A methionine just past the active-site cysteines lay at the heart of the site on this target, a thioredoxin from Eubacteriales, with a proline and a phenylalanine nearby and charged residues around the rim.

Target sequence: MAELKITKNNFEAEVVRSELPVLLDFWAPWCAPCRMLSPVVEQIAGEYEGKAKVGKVNVDEEQELAAAFGVSSIPMVVVVKAGKVQAASVGFQPKAQLAAMLEKEI

Starting design, a 77-residue minibinder: SGEEYRRAYEEIKEETLRELRERGASRAVLREFAELFRMYAEYMARPYASDFRAYRRELREYAEASVEILRREGLIR

All structures were generated by a model, and the effects on binding were predicted from those interfaces rather than measured.

Two binder helices met the target. From the second helix, L36, M39 and Y40 gathered around target M36, while Y40, Y43 and M44 covered the target loop holding F92 and P94. From the third, Y62, A65 and I69 lay along the target helix around P39. Salt bridges joined binder E32, E61 and R72 to target R35, K95 and E42, respectively. Each variant was built on the best design so far, the incumbent, and compared with it.

In the Y43F variant, the predicted bond with the target was stronger than in the starting design. Binder Y43 had rested against target F92 and P94, and the phenylalanine kept both contacts. The hydroxyl had no evident partner, so removing it probably suited this nonpolar patch while preserving the ring. Y43F was carried forward.

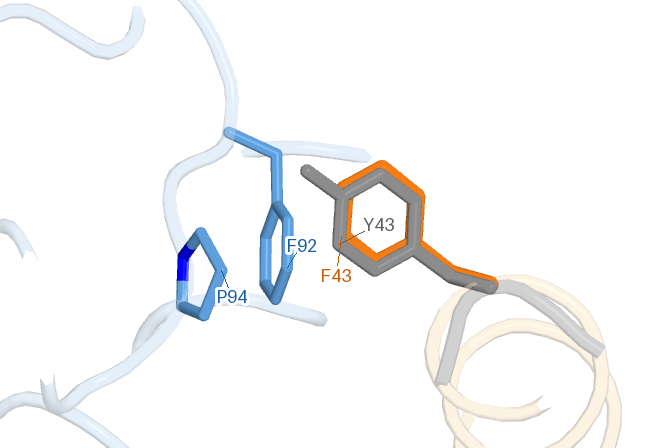
Y43F beside target F92 and P94, with the old side chain in gray, the new one in orange and the target's residues in blue. The close-ups each come from a single predicted structure, whose polar contacts are dashed; the description keeps to bonds found in a majority of the models.

For this binder, E68R was predicted to hinder binding severely. Binder E68, on the third helix, sat near the like charge of target E42, so an arginine might have been expected to turn repulsion into attraction. Yet the variant had no reliable docked position, and the contacts did not explain why. The incumbent stayed.

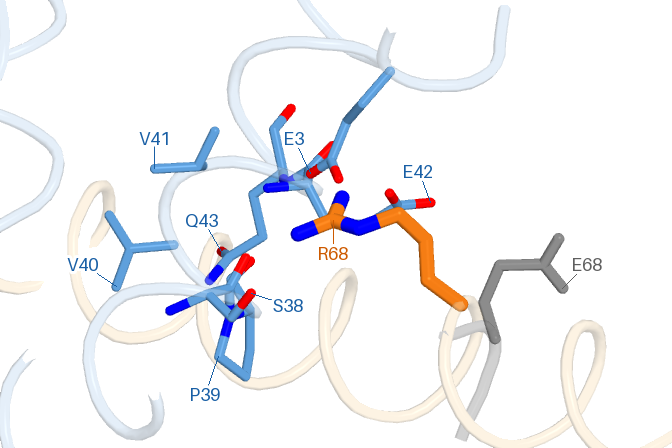
E68R laid onto the earlier design's pose, near target S38, P39, E42 and Q43.

Next, E61L+I69P+R72V was examined, and modelled binding was greatly diminished. In the incumbent, E61 paired with target K95, I69 leaned on target S38, P39 and E42, and R72 touched target A2 and paired with E42. The variant could not be placed with confidence. It removed the charges behind those salt bridges and put a proline, which lacks a backbone amide hydrogen, into the third helix. Any of these could have contributed.

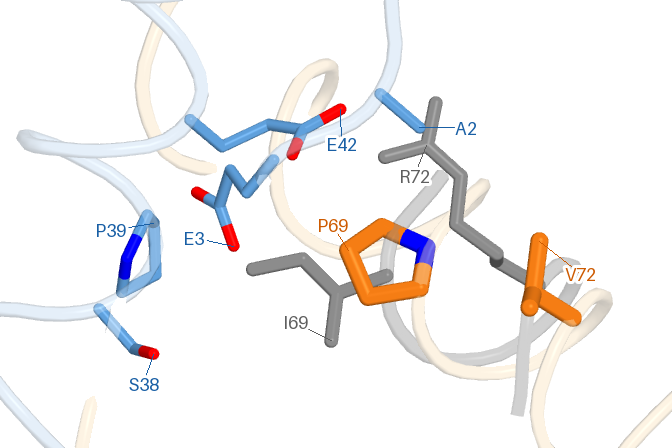
I69P and R72V laid onto the earlier design's pose, with target A2, E3, S38, P39 and E42.

Checked in silico, I69E+R72E+L75Y looked like a major downgrade. No dependable pose emerged. The replacements at 69 and 72 put acids where an isoleucine and an arginine had met target E42, making repulsion a plausible cause. Binder L75, in a loop, had made no lasting target contact, and the effect of its replacement could not be separated out.

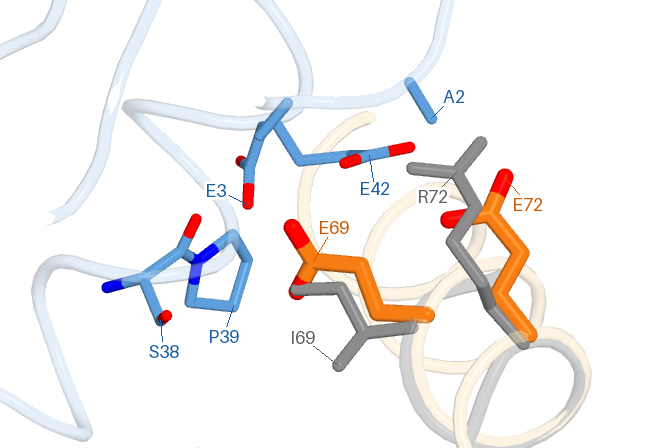
I69E and R72E laid onto the earlier design's pose, with target A2, E3, S38, P39 and E42.

In the R72E variant, computed binding was far weaker than in the incumbent. The glutamate gave up the salt bridge to target E42 and the contact with A2, touching target M1 instead. Binder Y40 gained a contact with target V40, which evidently did not compensate. This single replacement suggested that the acidic edge of the site favored a positive charge at binder position 72.

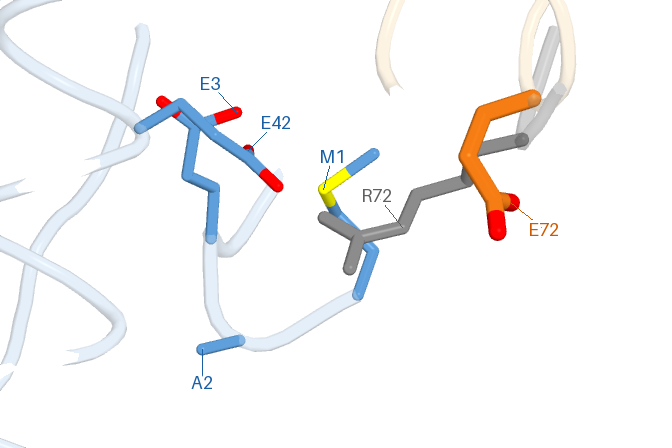
R72E among target M1, A2, E3 and E42.

Y62N was predicted to hinder binding badly. Binder Y62 had reached from the third helix to hydrogen-bond with the backbone of target M36, its ring lying against target P39 and V40. With asparagine, the model found no convincing arrangement of the complex. Asparagine can form hydrogen bonds, but it was probably too short to reach that backbone and too polar to stand in for the ring.

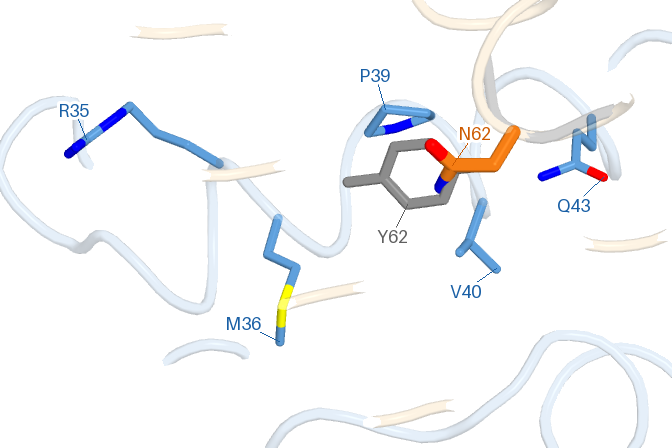
Y62N laid onto the earlier design's pose, with target R35, M36, P39, V40 and Q43.

When A65L was examined, predicted binding was sharply diminished. Binder A65 fitted against target P39, E42 and Q43, where the two helices came close together. The leucine variant had no trustworthy pose, so no new contacts could be read. The likely problem was a side chain too bulky for the gap.

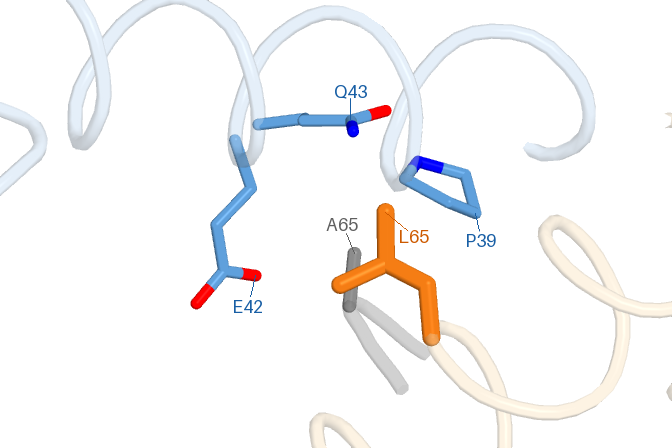
A65L facing target P39, E42 and Q43.

Tested in silico, A65G also looked like a steep downgrade, again without a settled pose. Glycine removed the methyl group that had touched target P39, E42 and Q43, and it tends to loosen helices. Together with the leucine result, this suggested that the position needed a small side chain that still filled the space and supported the helix.

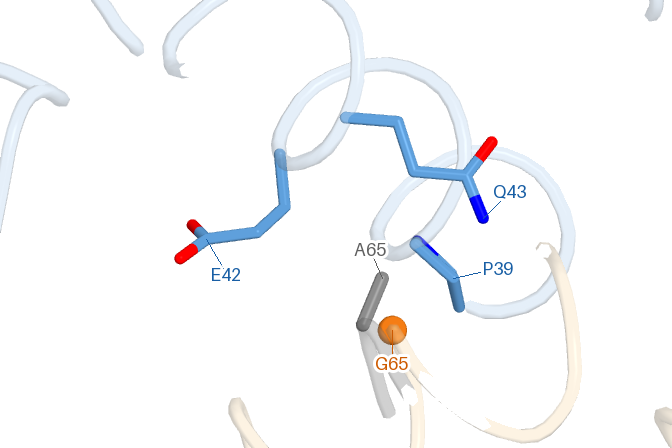
A65G facing target P39, E42 and Q43.

With Y40V, the modelled bond was much weaker than in the incumbent. Binder Y40 spanned target M36 and F92, and valine still touched both, so the identity of the partners did not explain the loss. A short, branched side chain presumably covered less of them than a ring did, and valine is also a mediocre helix former.

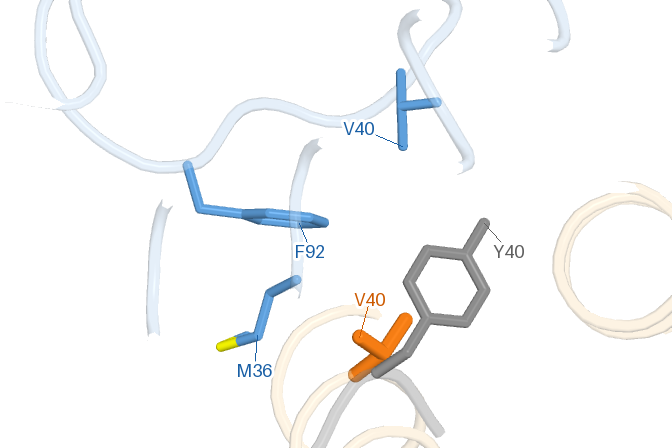
Binder replacement Y40V with target M36, V40 and F92.

For this binder, E61I was computed to hinder binding heavily. Binder E61 had mixed surroundings, pairing with target K95 while lying near the like charge of target E47. Isoleucine could neither attract the one nor repel the other, and the variant's docking was uncertain. The salt bridge may have been worth more than the repulsion cost, although a branched, nonpolar residue might simply have fitted poorly at this polar rim.

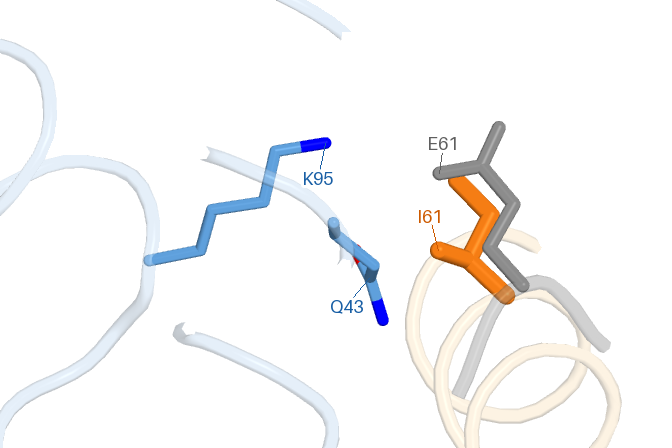
E61I near target Q43 and K95.

E61D+A65E+I69M was then examined, and expected binding was greatly reduced. The model gave no secure placement. Aspartate shortened the partner of target K95, methionine reshaped the contact with target S38, P39 and E42, and glutamate brought bulk and negative charge into the narrow space beside E42. A65E was a reasonable suspect, given the earlier results at that position, but it was not isolated.

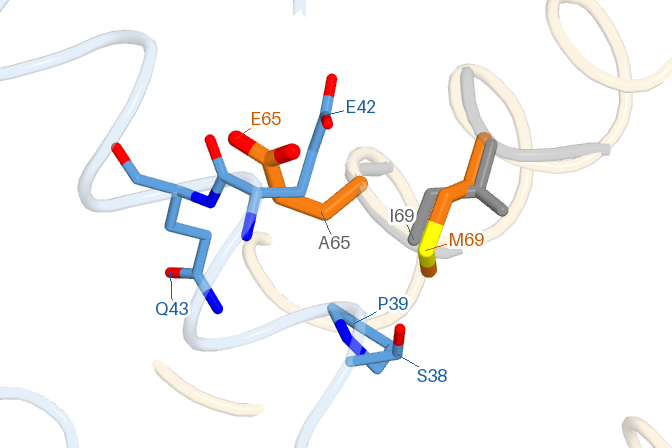
I69M and A65E laid onto the earlier design's pose, with target S38, P39, E42 and Q43.

Checked in silico, F43V+E61D+Y62F looked like a large downgrade. Binder D61 kept the salt bridge to target K95 and no longer sat close to target E47. Binder V43 touched target M36 and F92 but lost P94. Binder F62 lay against target M36 and P39 but, lacking a hydroxyl, lost the backbone hydrogen bond. It also left target V40, which binder Y40 picked up. The changes at 43 and 62 seemed the likelier causes, though their shares were unknown.

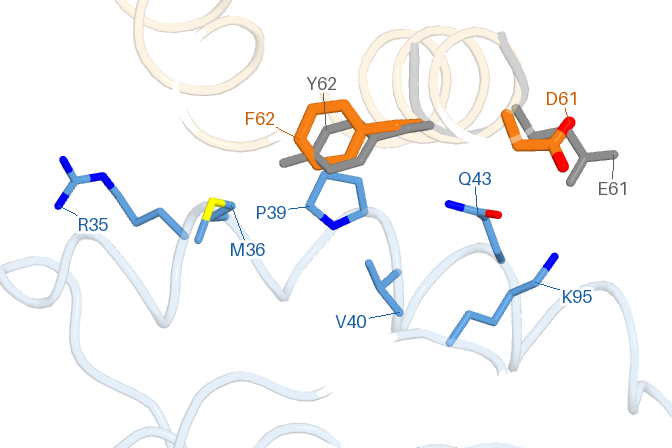
Y62F and E61D with target R35, M36, P39, V40, Q43 and K95.

In the P47F variant, the predicted bond was far stronger than in the incumbent. Binder P47, on the second helix, had made no consistent contact with the target, whereas the phenylalanine reached target P94. Aromatic rings sit well against proline, and this one extended the nonpolar surface formed by binder F43 and M44. Removing a proline may also have steadied the helix. P47F joined Y43F in the incumbent.

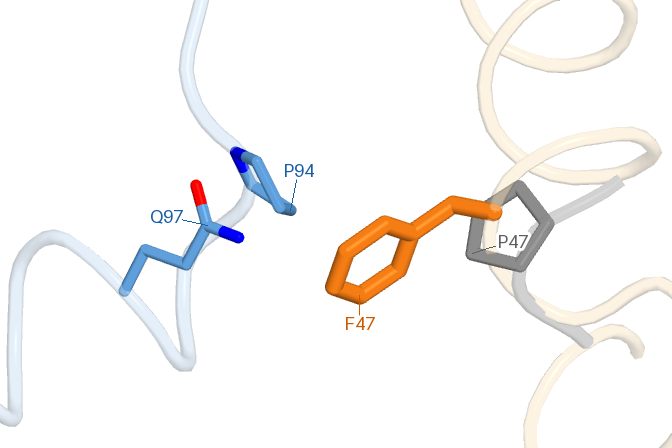
P47F beside target P94 and Q97.

F43A+M44F+F47M was predicted to hinder binding severely. All three binder positions had touched target P94, and F43 had also met target F92. The variant yielded no credible pose. Moving a ring to position 44 apparently could not make up for removing those at 43 and 47, though the replacements could not be judged individually.

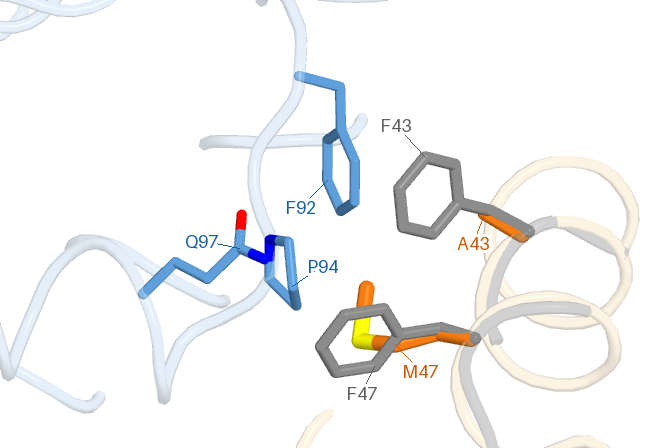
F47M and F43A laid onto the earlier design's pose, with target F92, P94 and Q97.

On examination of E68R+L70A+L75E, modelled binding was enhanced. Binder R68 lay against target E42 and formed a salt bridge with it, replacing a like-charge encounter, while binder A65 lost its contact with E42. Positions 70 and 75 had no sustained target contact before or after. The new bridge was an appealing explanation, but E68R alone had fared far worse on an earlier incumbent. The difference could have come from L70A, L75E or the intervening P47F, and the contacts did not say which. All three replacements were carried forward.

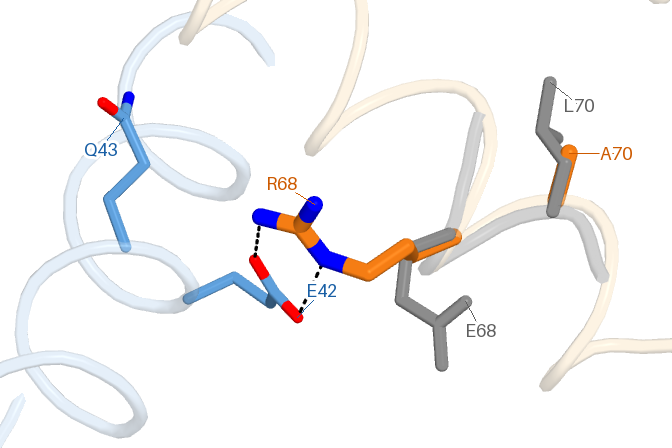
E68R and L70A with target E42 and Q43.

Run in silico, Y40F+Y62N+R68K looked like a major downgrade. Binder F40 kept target M36 and F92, and binder M44 gained a contact with F92. However, N62 retained only target P39, losing V40 and M36 along with the backbone hydrogen bond, and K68 merely grazed target E42. Y62N had already been very costly alone and might have accounted for the result, leaving the effects of the other two replacements unresolved.

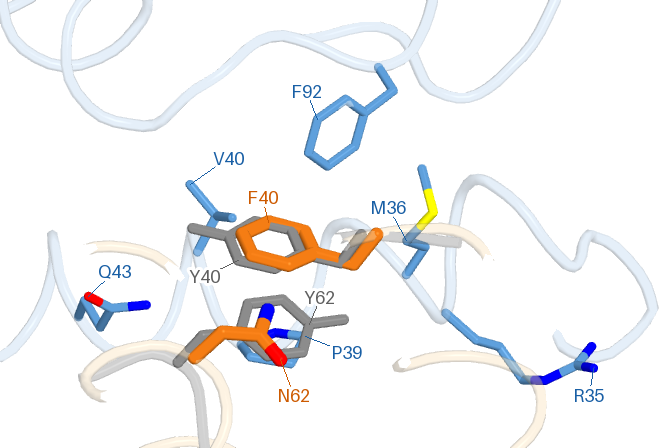
Y62N and Y40F with target R35, M36, P39, V40, Q43 and F92.

In the F43L variant, computed binding was weaker than in the incumbent. Like the earlier valine, leucine touched target M36 and F92 but not P94. Binder A65 regained its contact with target E42, without rescuing the outcome. Nonpolar character alone seemed insufficient at position 43, where only the aromatic side chains had been seen to span F92 and P94. The incumbent was retained.

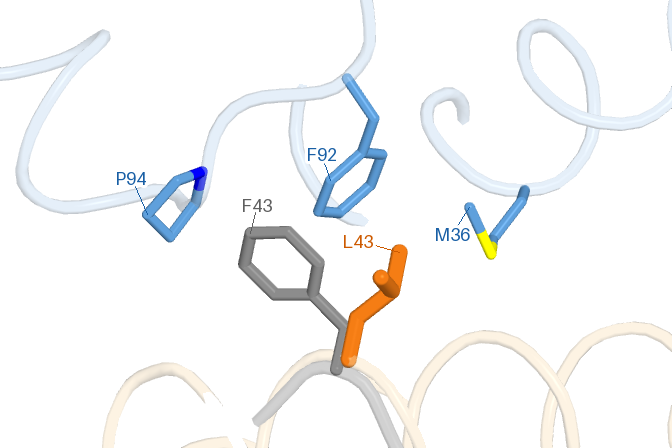
F43L with target M36, F92 and P94.

The best design overall was Y43F+P47F+E68R+L70A+L75E, predicted to bind far better than the start through a confidently modelled interface. In that model, binder F47 also touched target Q97, binder E58 joined E61 in pairing with target K95, and binder R72 bridged to both target E3 and E42.

Final design: SGEEYRRAYEEIKEETLRELRERGASRAVLREFAELFRMYAEFMARFYASDFRAYRRELREYAEASVRIARREGEIR

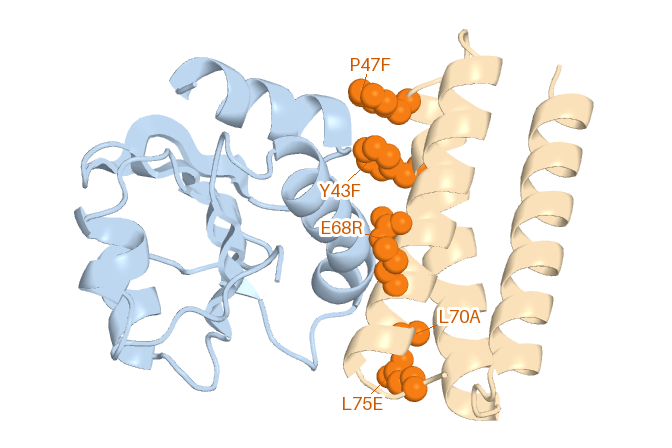
The final complex, with the target in pale blue, the binder in pale orange and the side chains that differ from the start as orange spheres.

For this target, the predictions favored broad nonpolar cover of M36, F92 and P94, supplied by an aromatic ring at binder position 40 and phenylalanines at 43 and 47. Along the target helix, they favored tyrosine at binder 62, offering a ring to P39 and V40 and a hydrogen bond to the M36 backbone, and alanine in the tight space at 65. Binder L36, M39, M44 and I69 completed the packing but were never varied alone. At the rim, the models preferred an acid at binder 61 facing target K95 and an arginine at 72 facing target E42. Arginine at 68 was favored only in the company of other replacements. The changes to avoid, by these predictions, were shrinking the aromatic residues, substituting leucine or glycine at 65, removing the charge at 61, and adding acids beside target E42.